# Side-chain replacements in a minibinder for a DUF2513 protein

The target, a DUF2513 domain-containing protein from Dialister invisus: MKRDLDLLRNMLLKIEKLNSANTQITKESFSDLNSDIDLIYYHLQLLNDAGFIESSDISWKLSSNMLVKRLTFSGCEYLDLVRNQGIWENTKSKLIKIGGSASISIIKEVAESVVREGLKTFT

The 69-residue starting binder: QNNEKELLKEFRRKYKERFKEFEKEFKKFKKKIKDALPDTFKDPKQVKKSMKKFEKQFFQDFKKDLLSN

Predicted structure:
Amino acid sequence: MKRDLDLLRNMLLKIEKLNSANTQITKESFSDLNSDIDLIYYHLQLLNDAGFIESSDISWKLSSNMLVKRLTFSGCEYLDLVRNQGIWENTKSKLIKIGGSASISIIKEVAESVVREGLKTFT
Amino acid sequence: QNNEKELLKEFRRKYKERFKEFEKEFKKFKKKIKDALPDTFKDPKQVKKSMKKFEKQFFQDFKKDLLSN
Repeated sequence: MKRDLDLLRNMLLKIEKLNSANTQITKESFSDLNSDIDLIYYHLQLLNDAGFIESSDISWKLSSNMLVKRLTFSGCEYLDLVRNQGIWENTKSKLIKIGGSASISIIKEVAESVVREGLKTFT
Repeated sequence: QNNEKELLKEFRRKYKERFKEFEKEFKKFKKKIKDALPDTFKDPKQVKKSMKKFEKQFFQDFKKDLLSN
């Protein structure tokens, strides 16, 4: 399965929204973002591996799943960098120029650069 | 005709074994969910509601697996 950076970002936004409502969050909570439940679960694993969410394994023999408890501090920081749609589109454009495949560390650096460029236009 | 009786016997045995396995897995799943619920779900009514939701999903997964095989 392939990483989808837009899906990762949109899932973090939804986790923030649902966590404010004290709602149980599982792979089924993201059906509006993508209908492929296996792809959703893969992206939950990516968010967990990145340290952006705290979760518990609720898998059983016939179904892999997790219960998302909250965004971590690192998850919140990342989301704040990429939350703005304009900043996010610029970040993706720069990542494509680098070859399209980037670590979370590189994505953060590029997003921070986009923010700095945006701040210059305010001055 | 004897082939039909033998096929029906095998079908019932296969389902009996799968239902036994299902009940073992369901017991394990309930414990796992109960342990995984956040402390914010300390209200017994909320815990009961949450458990019913997960049980429904568990049964749907099992039903889907039965129909696929």

The site considered here spans two target loops, N22 to T26 and I58 to S63, along with E28 in a helix and S56, D57, L67 and K69 in strands. Every structure and effect reported comes from computational prediction of the interface, not from measurement. All replacements are in the binder, and each mutant is built on the running best and compared with it.

## The binder's second and third helices

The first mutant carries F62M and D65Y in helix 3. The model cannot place the starting binder reliably, so the original residues have no assignable partners. Predicted binding is about unchanged. The pose stays uncertain, and neither replacement is kept.

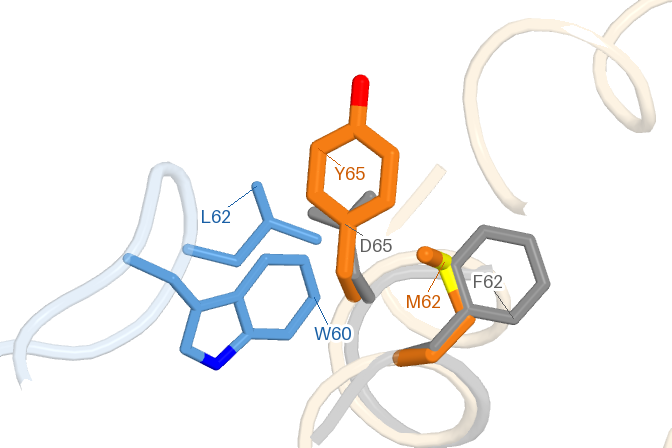
F62M and D65Y near target W60 and L62, with old side chains in gray, new ones in orange and target residues in blue. In every panel, a dashed line is a polar contact in that particular model; the description keeps to bonds found in a majority of the models.

K32R, A36D and F41Q alter three helix 2 residues whose contacts are likewise unknown. This mutant underperforms in silico. It exchanges two nonpolar side chains for polar ones, but without a credible pose the loss cannot be located.

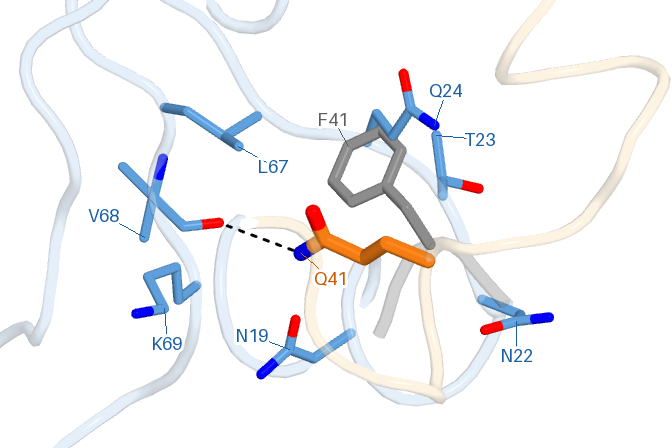
F41Q near target N22, T23, Q24, L67 and K69, with the old binder laid onto the new pose.

K32N and D61T remove one charge from each helix, again at positions without known partners. The pair is computed to be unfavorable, and no dependable pose emerges to explain why.

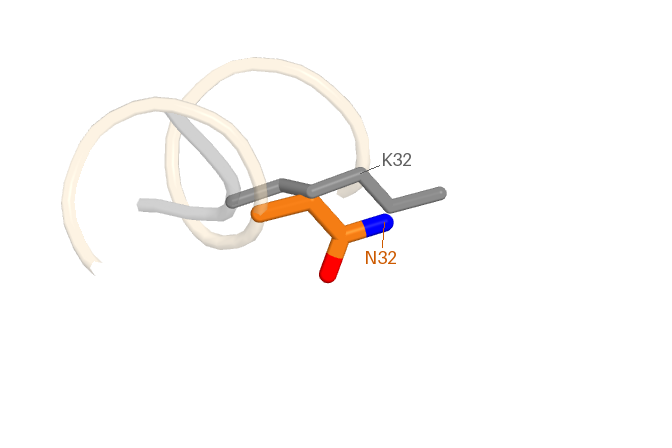
K32N, with the old binder laid onto the new pose and no target residue close enough to draw.

E25Y puts an aromatic ring in helix 2, while D61E lengthens an acid in helix 3; neither original acid has a defined contact. The mutant comes out behind in the prediction, its placement still unresolved.

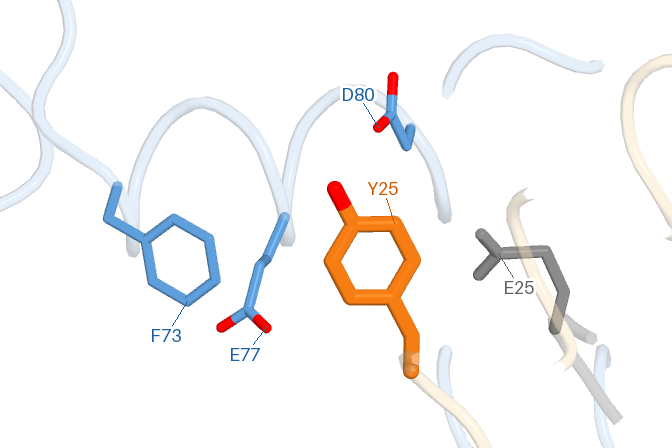
E25Y near target F73, E77 and D80, with the old binder laid onto the new pose.

E25R reverses a charge, accompanied by F41I in the same helix and F58W in helix 3. With no established contacts at these positions beforehand, the combination is predicted to bind worse. It offers none afterwards either.

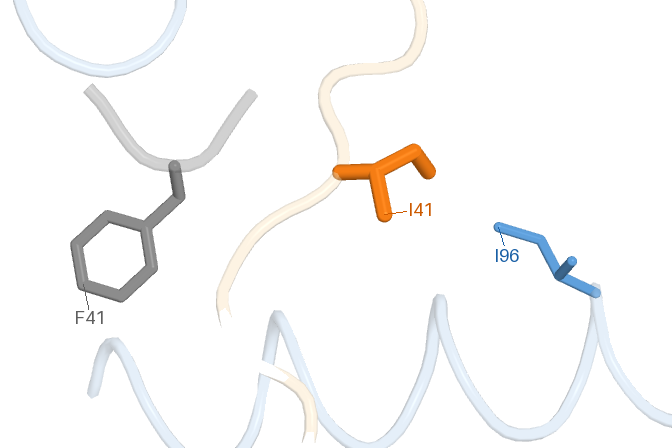
F41I near target I96, with the old binder laid onto the new pose.

E21A and A36G shorten two helix 2 residues of unknown role. By the model, this mutant is less likely to bind. Glycine may destabilize the helix, though the uncertain pose supplies no evidence.

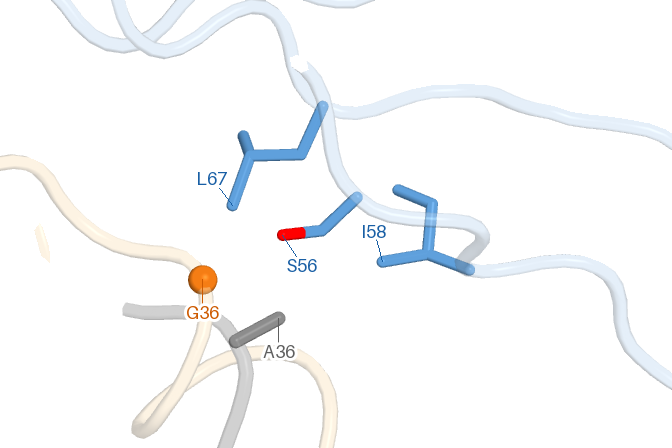
A36G near target S56, I58 and L67.

E21L and K32R, also in helix 2 and without known partners, exchange an acid for a hydrophobe and one base for another. They underperform in silico and leave the placement in doubt, so the starting design remains the running best.

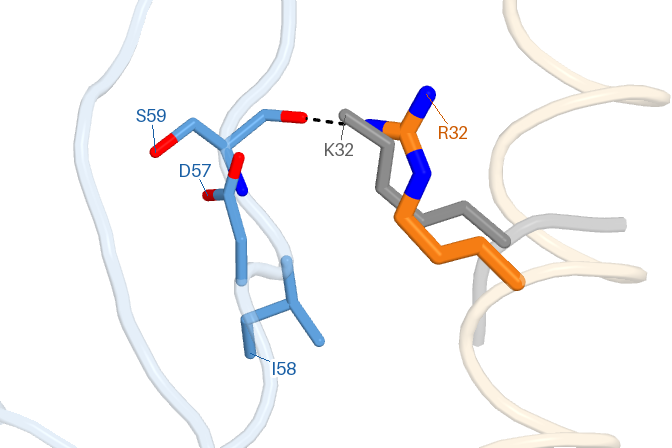
K32R near target D57, I58 and S59.

P38I removes a proline from helix 2, and F58W enlarges a ring in helix 3, neither previously located against the target. The prediction is roughly level. Binder W58 now rests against target W60, while I38 has no lasting contact. The ring contact brings no evident net gain, and the mutant is set aside.

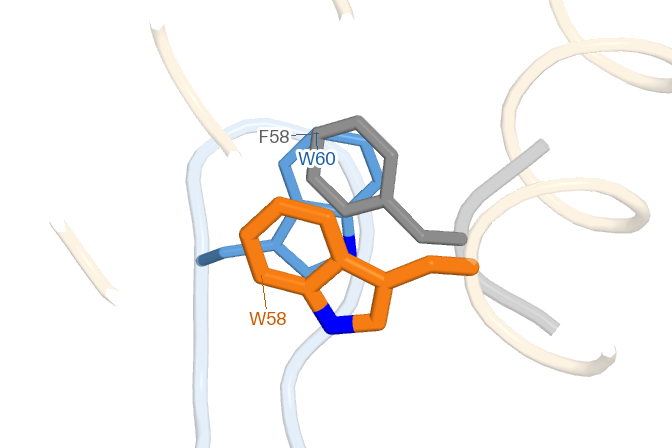
F58W beside target W60.

K16P and P38W introduce a proline in one part of helix 2 and remove one from another, both without assigned contacts. The mutant outperforms the start in silico and becomes the running best. Neither new residue touches the target consistently, so contacts do not explain the gain. Moving the proline may reshape the helix and change how other side chains are presented.

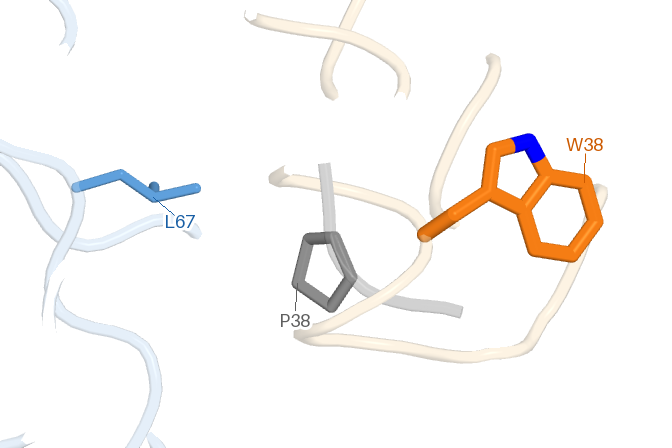
P38W near target L67.

## Helix surfaces around target I58 and W60

K48A and K63Y replace two helix 3 lysines that make no persistent contact with the target. The pair is computed to be unfavorable and is discarded. The new residues also stay clear, leaving no direct explanation.

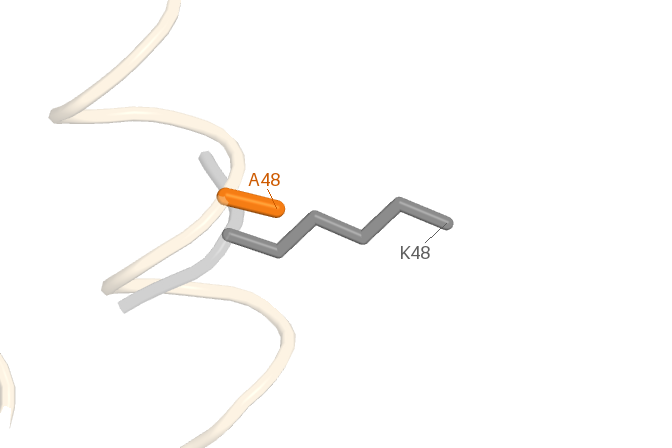
K48A, with no target residue close enough to draw.

E23I and I33V in helix 2 are combined with F62M in helix 3. Of the original residues, only I33 engages the target, lying against its I58. This mutant is predicted to bind better, and all three replacements are carried forward. Binder V33 preserves the contact, while I23 and M62 make none that lasts. A smaller branched hydrophobe appears sufficient here, but the gain cannot be assigned to it alone.

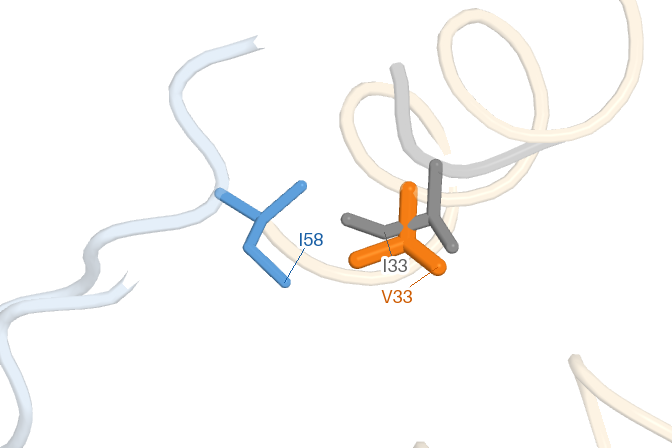
I33V beside target I58.

E25L, F41I and Q46R come next. Binder E25 lies against target W60, F41 covers target N22, T23 and Q24, and Q46, in helix 3, brushes target N22 and Q24. The mutant comes out far behind in the prediction and is dropped. The model can no longer place it with confidence. Disturbing contacts with both target loops together is a plausible cause; isoleucine, for example, lacks the broad face of phenylalanine.

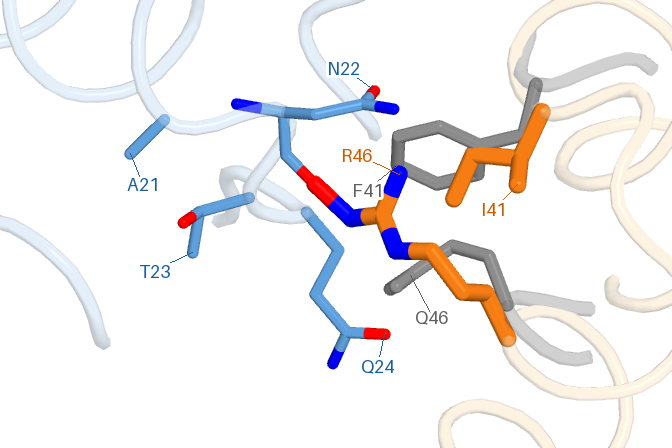
F41I and Q46R near target A21, N22, T23 and Q24.

F29Y adds a hydroxyl to a helix 2 ring that packs against target W60, and K63Y again replaces a lysine without a steady partner. The pair is computed to be favorable and enters the running best. Binder Y29 retains the packing, and Y63 makes no stable contact. Tyrosine may suit a partly exposed position beside tryptophan, although no new hydrogen bond appears and the two replacements are not separated.

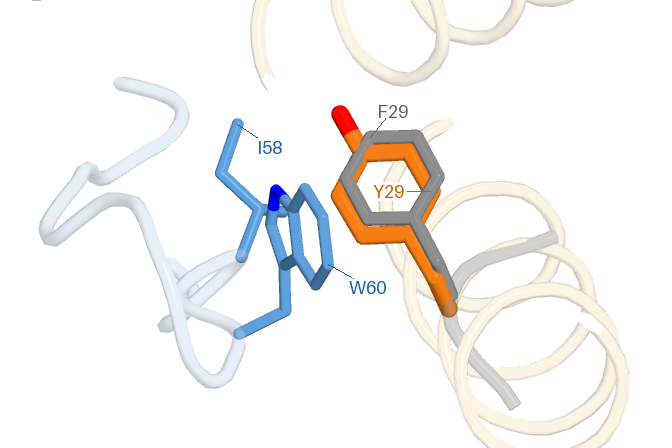
F29Y near target I58 and W60.

## Binder helix 3 and the target's Q24 loop

L37V in helix 2 accompanies F54N and D65E in helix 3. Beforehand, binder L37 contacts target L67, F54 lies across target Q24, T26 and I58, and D65 meets target L62. The mutant outperforms the running best in silico and replaces it. Binder V37 only grazes target Q24 and L67, E65 maintains the contact with target L62, and N54 hydrogen-bonds to target Q24. Elsewhere, binder Q57 gains packing with target E28, and binder D61 a hydrogen bond to target S63. A small amide plausibly suits this polar loop and lets helix 3 settle differently, though the credit belongs to the set.

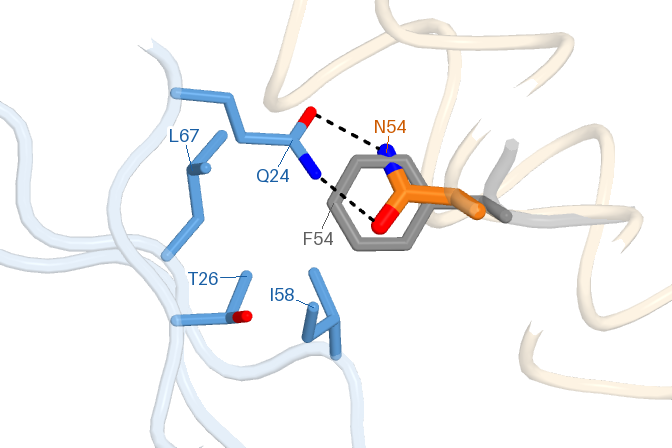
F54N near target Q24, T26, I58 and L67.

Y29F, K48A and S50I alter a ring resting on target W60, a lysine without a regular partner, and a helix 3 serine hydrogen-bonded to target Q24. By the model, the mutant is less likely to bind, and it is not kept. Binder F29 still meets target W60, and A48 remains free. Binder I50 packs against target Q24 but has no side-chain group for hydrogen bonding, and the bond from binder D61 to target S63 also disappears. These polar losses may account for the decline.

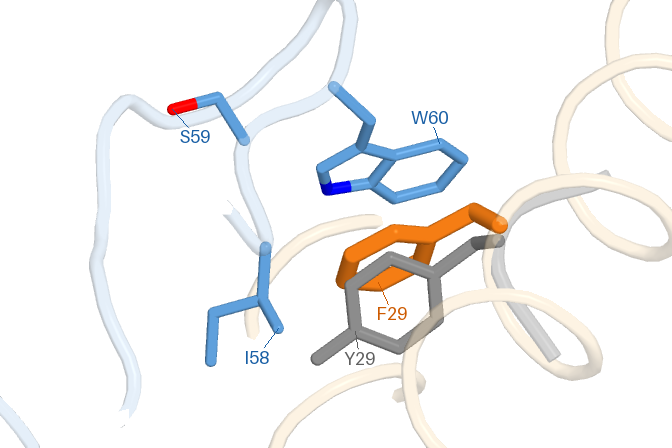
Y29F near target I58, S59 and W60.

Y29F is then paired with N54H, changing the ring against target W60 and an amide bonded to target Q24. This mutant is predicted to bind far worse. Binder F29 spreads over target I58, S59 and W60, while H54 loses the bond and only skims target I58. Binder Q46 gains hydrogen bonds to target Q24, and binder D61 switches its bond from target S63 to W60. Packing is lost between binder F22 and target L62, and between binder Q57 and target E28. The pattern suggests a shifted pose that the new bonds do not compensate for.

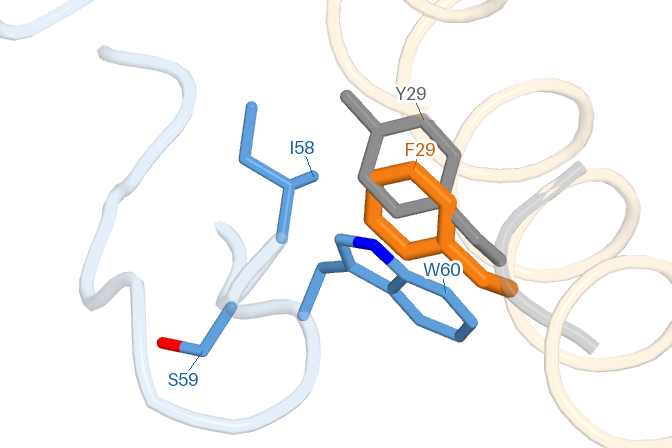
Y29F, in the mutant with N54H, near target I58, S59 and W60.

Q46I, S50I and N54H all lie in helix 3, where Q46 grazes target N22 and both S50 and N54 hydrogen-bond to target Q24. The set underperforms by a large margin in silico. Binder I46 still grazes target N22, I50 packs against target Q24, and H54 both packs against and bonds to it. Binder D61 gains contact with target W60, but binder F22, E25 and Q57 lose their packing with target L62, W60 and E28, respectively. Since histidine keeps the bond here, its bulk is a likelier common factor in the two N54H mutants than a missing hydrogen bond.

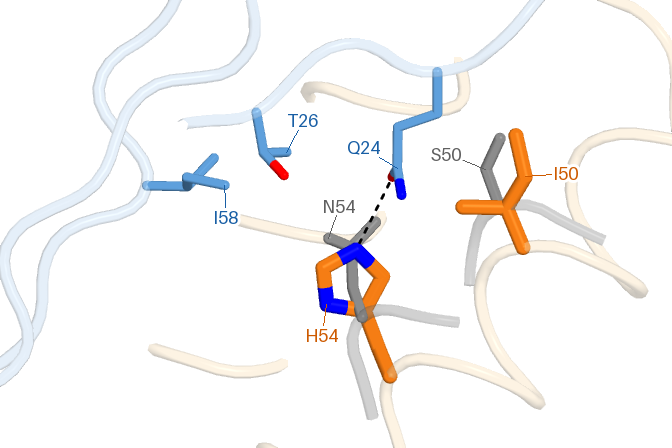
N54H and S50I near target Q24, T26 and I58.

Y29F and S50I revisit the ring on target W60 and the serine bonded to target Q24, this time leaving binder K48 intact. The pair comes out behind in the prediction, so the earlier decline did not require K48A. Binder F29 contacts target S59 and W60, and I50 again exchanges a hydrogen bond for packing. Binder F26 reaches target W60 as binder E25 and F58 lose it, and binder Q57 leaves target E28. Either replacement could drive this rearrangement.

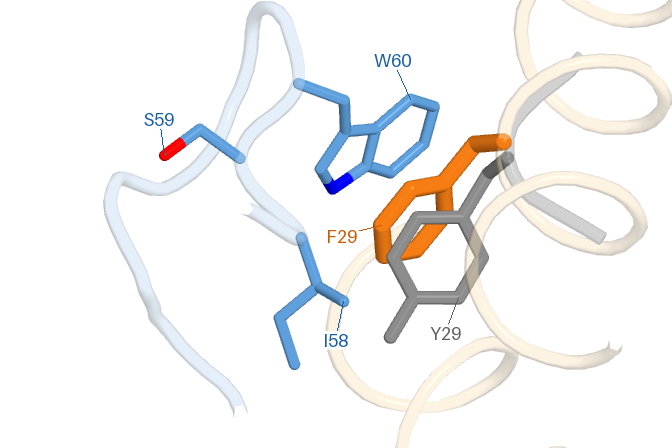
Y29F, in the mutant with S50I, near target I58, S59 and W60.

## The interface as a whole

The overall best is the mutant that introduced L37V, F54N and D65E, and it also inherits K16P, E23I, F29Y, I33V, P38W, F62M and K63Y. It has a confidently modelled interface and is predicted to bind far better than the start.

Its sequence: QNNEKELLKEFRRKYPERFKEFIKEFKKYKKKVKDAVWDTFKDPKQVKKSMKKNEKQFFQDMYKELLSN

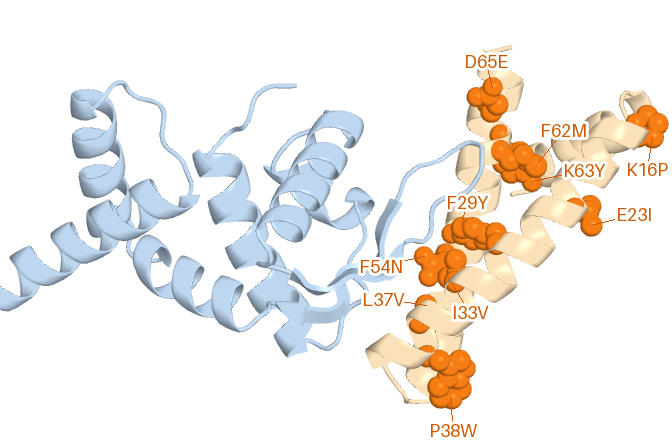
The final complex, with the target in pale blue, the binder in pale orange and side chains that differ from the start as orange spheres.

The predictions favor an aromatic cluster around target W60, supplied by binder F22, Y29 and F58, with tyrosine apparently preferable to phenylalanine at position 29. A branched hydrophobe at binder position 33 meets target I58, and binder F22 and E65 flank target L62. Complementary charges border this packing: binder E25, K32 and D39 form salt bridges with target K61, D57 and K69, respectively. Binder K32 also hydrogen-bonds to the backbone of target S59. Binder D61 bonds to target S63, although it sits near the like charge of target E28, against which binder Q57 packs.

At the target's N22 to Q24 loop, the predictions favor a broad ring at binder position 41 and small polar side chains at 50 and 54 that can hydrogen-bond to target Q24. They disfavor mutants with isoleucine at binder position 50, histidine at 54, or joint changes at 25 and 41. Because no replacement is tested alone, these preferences remain inferences from combinations.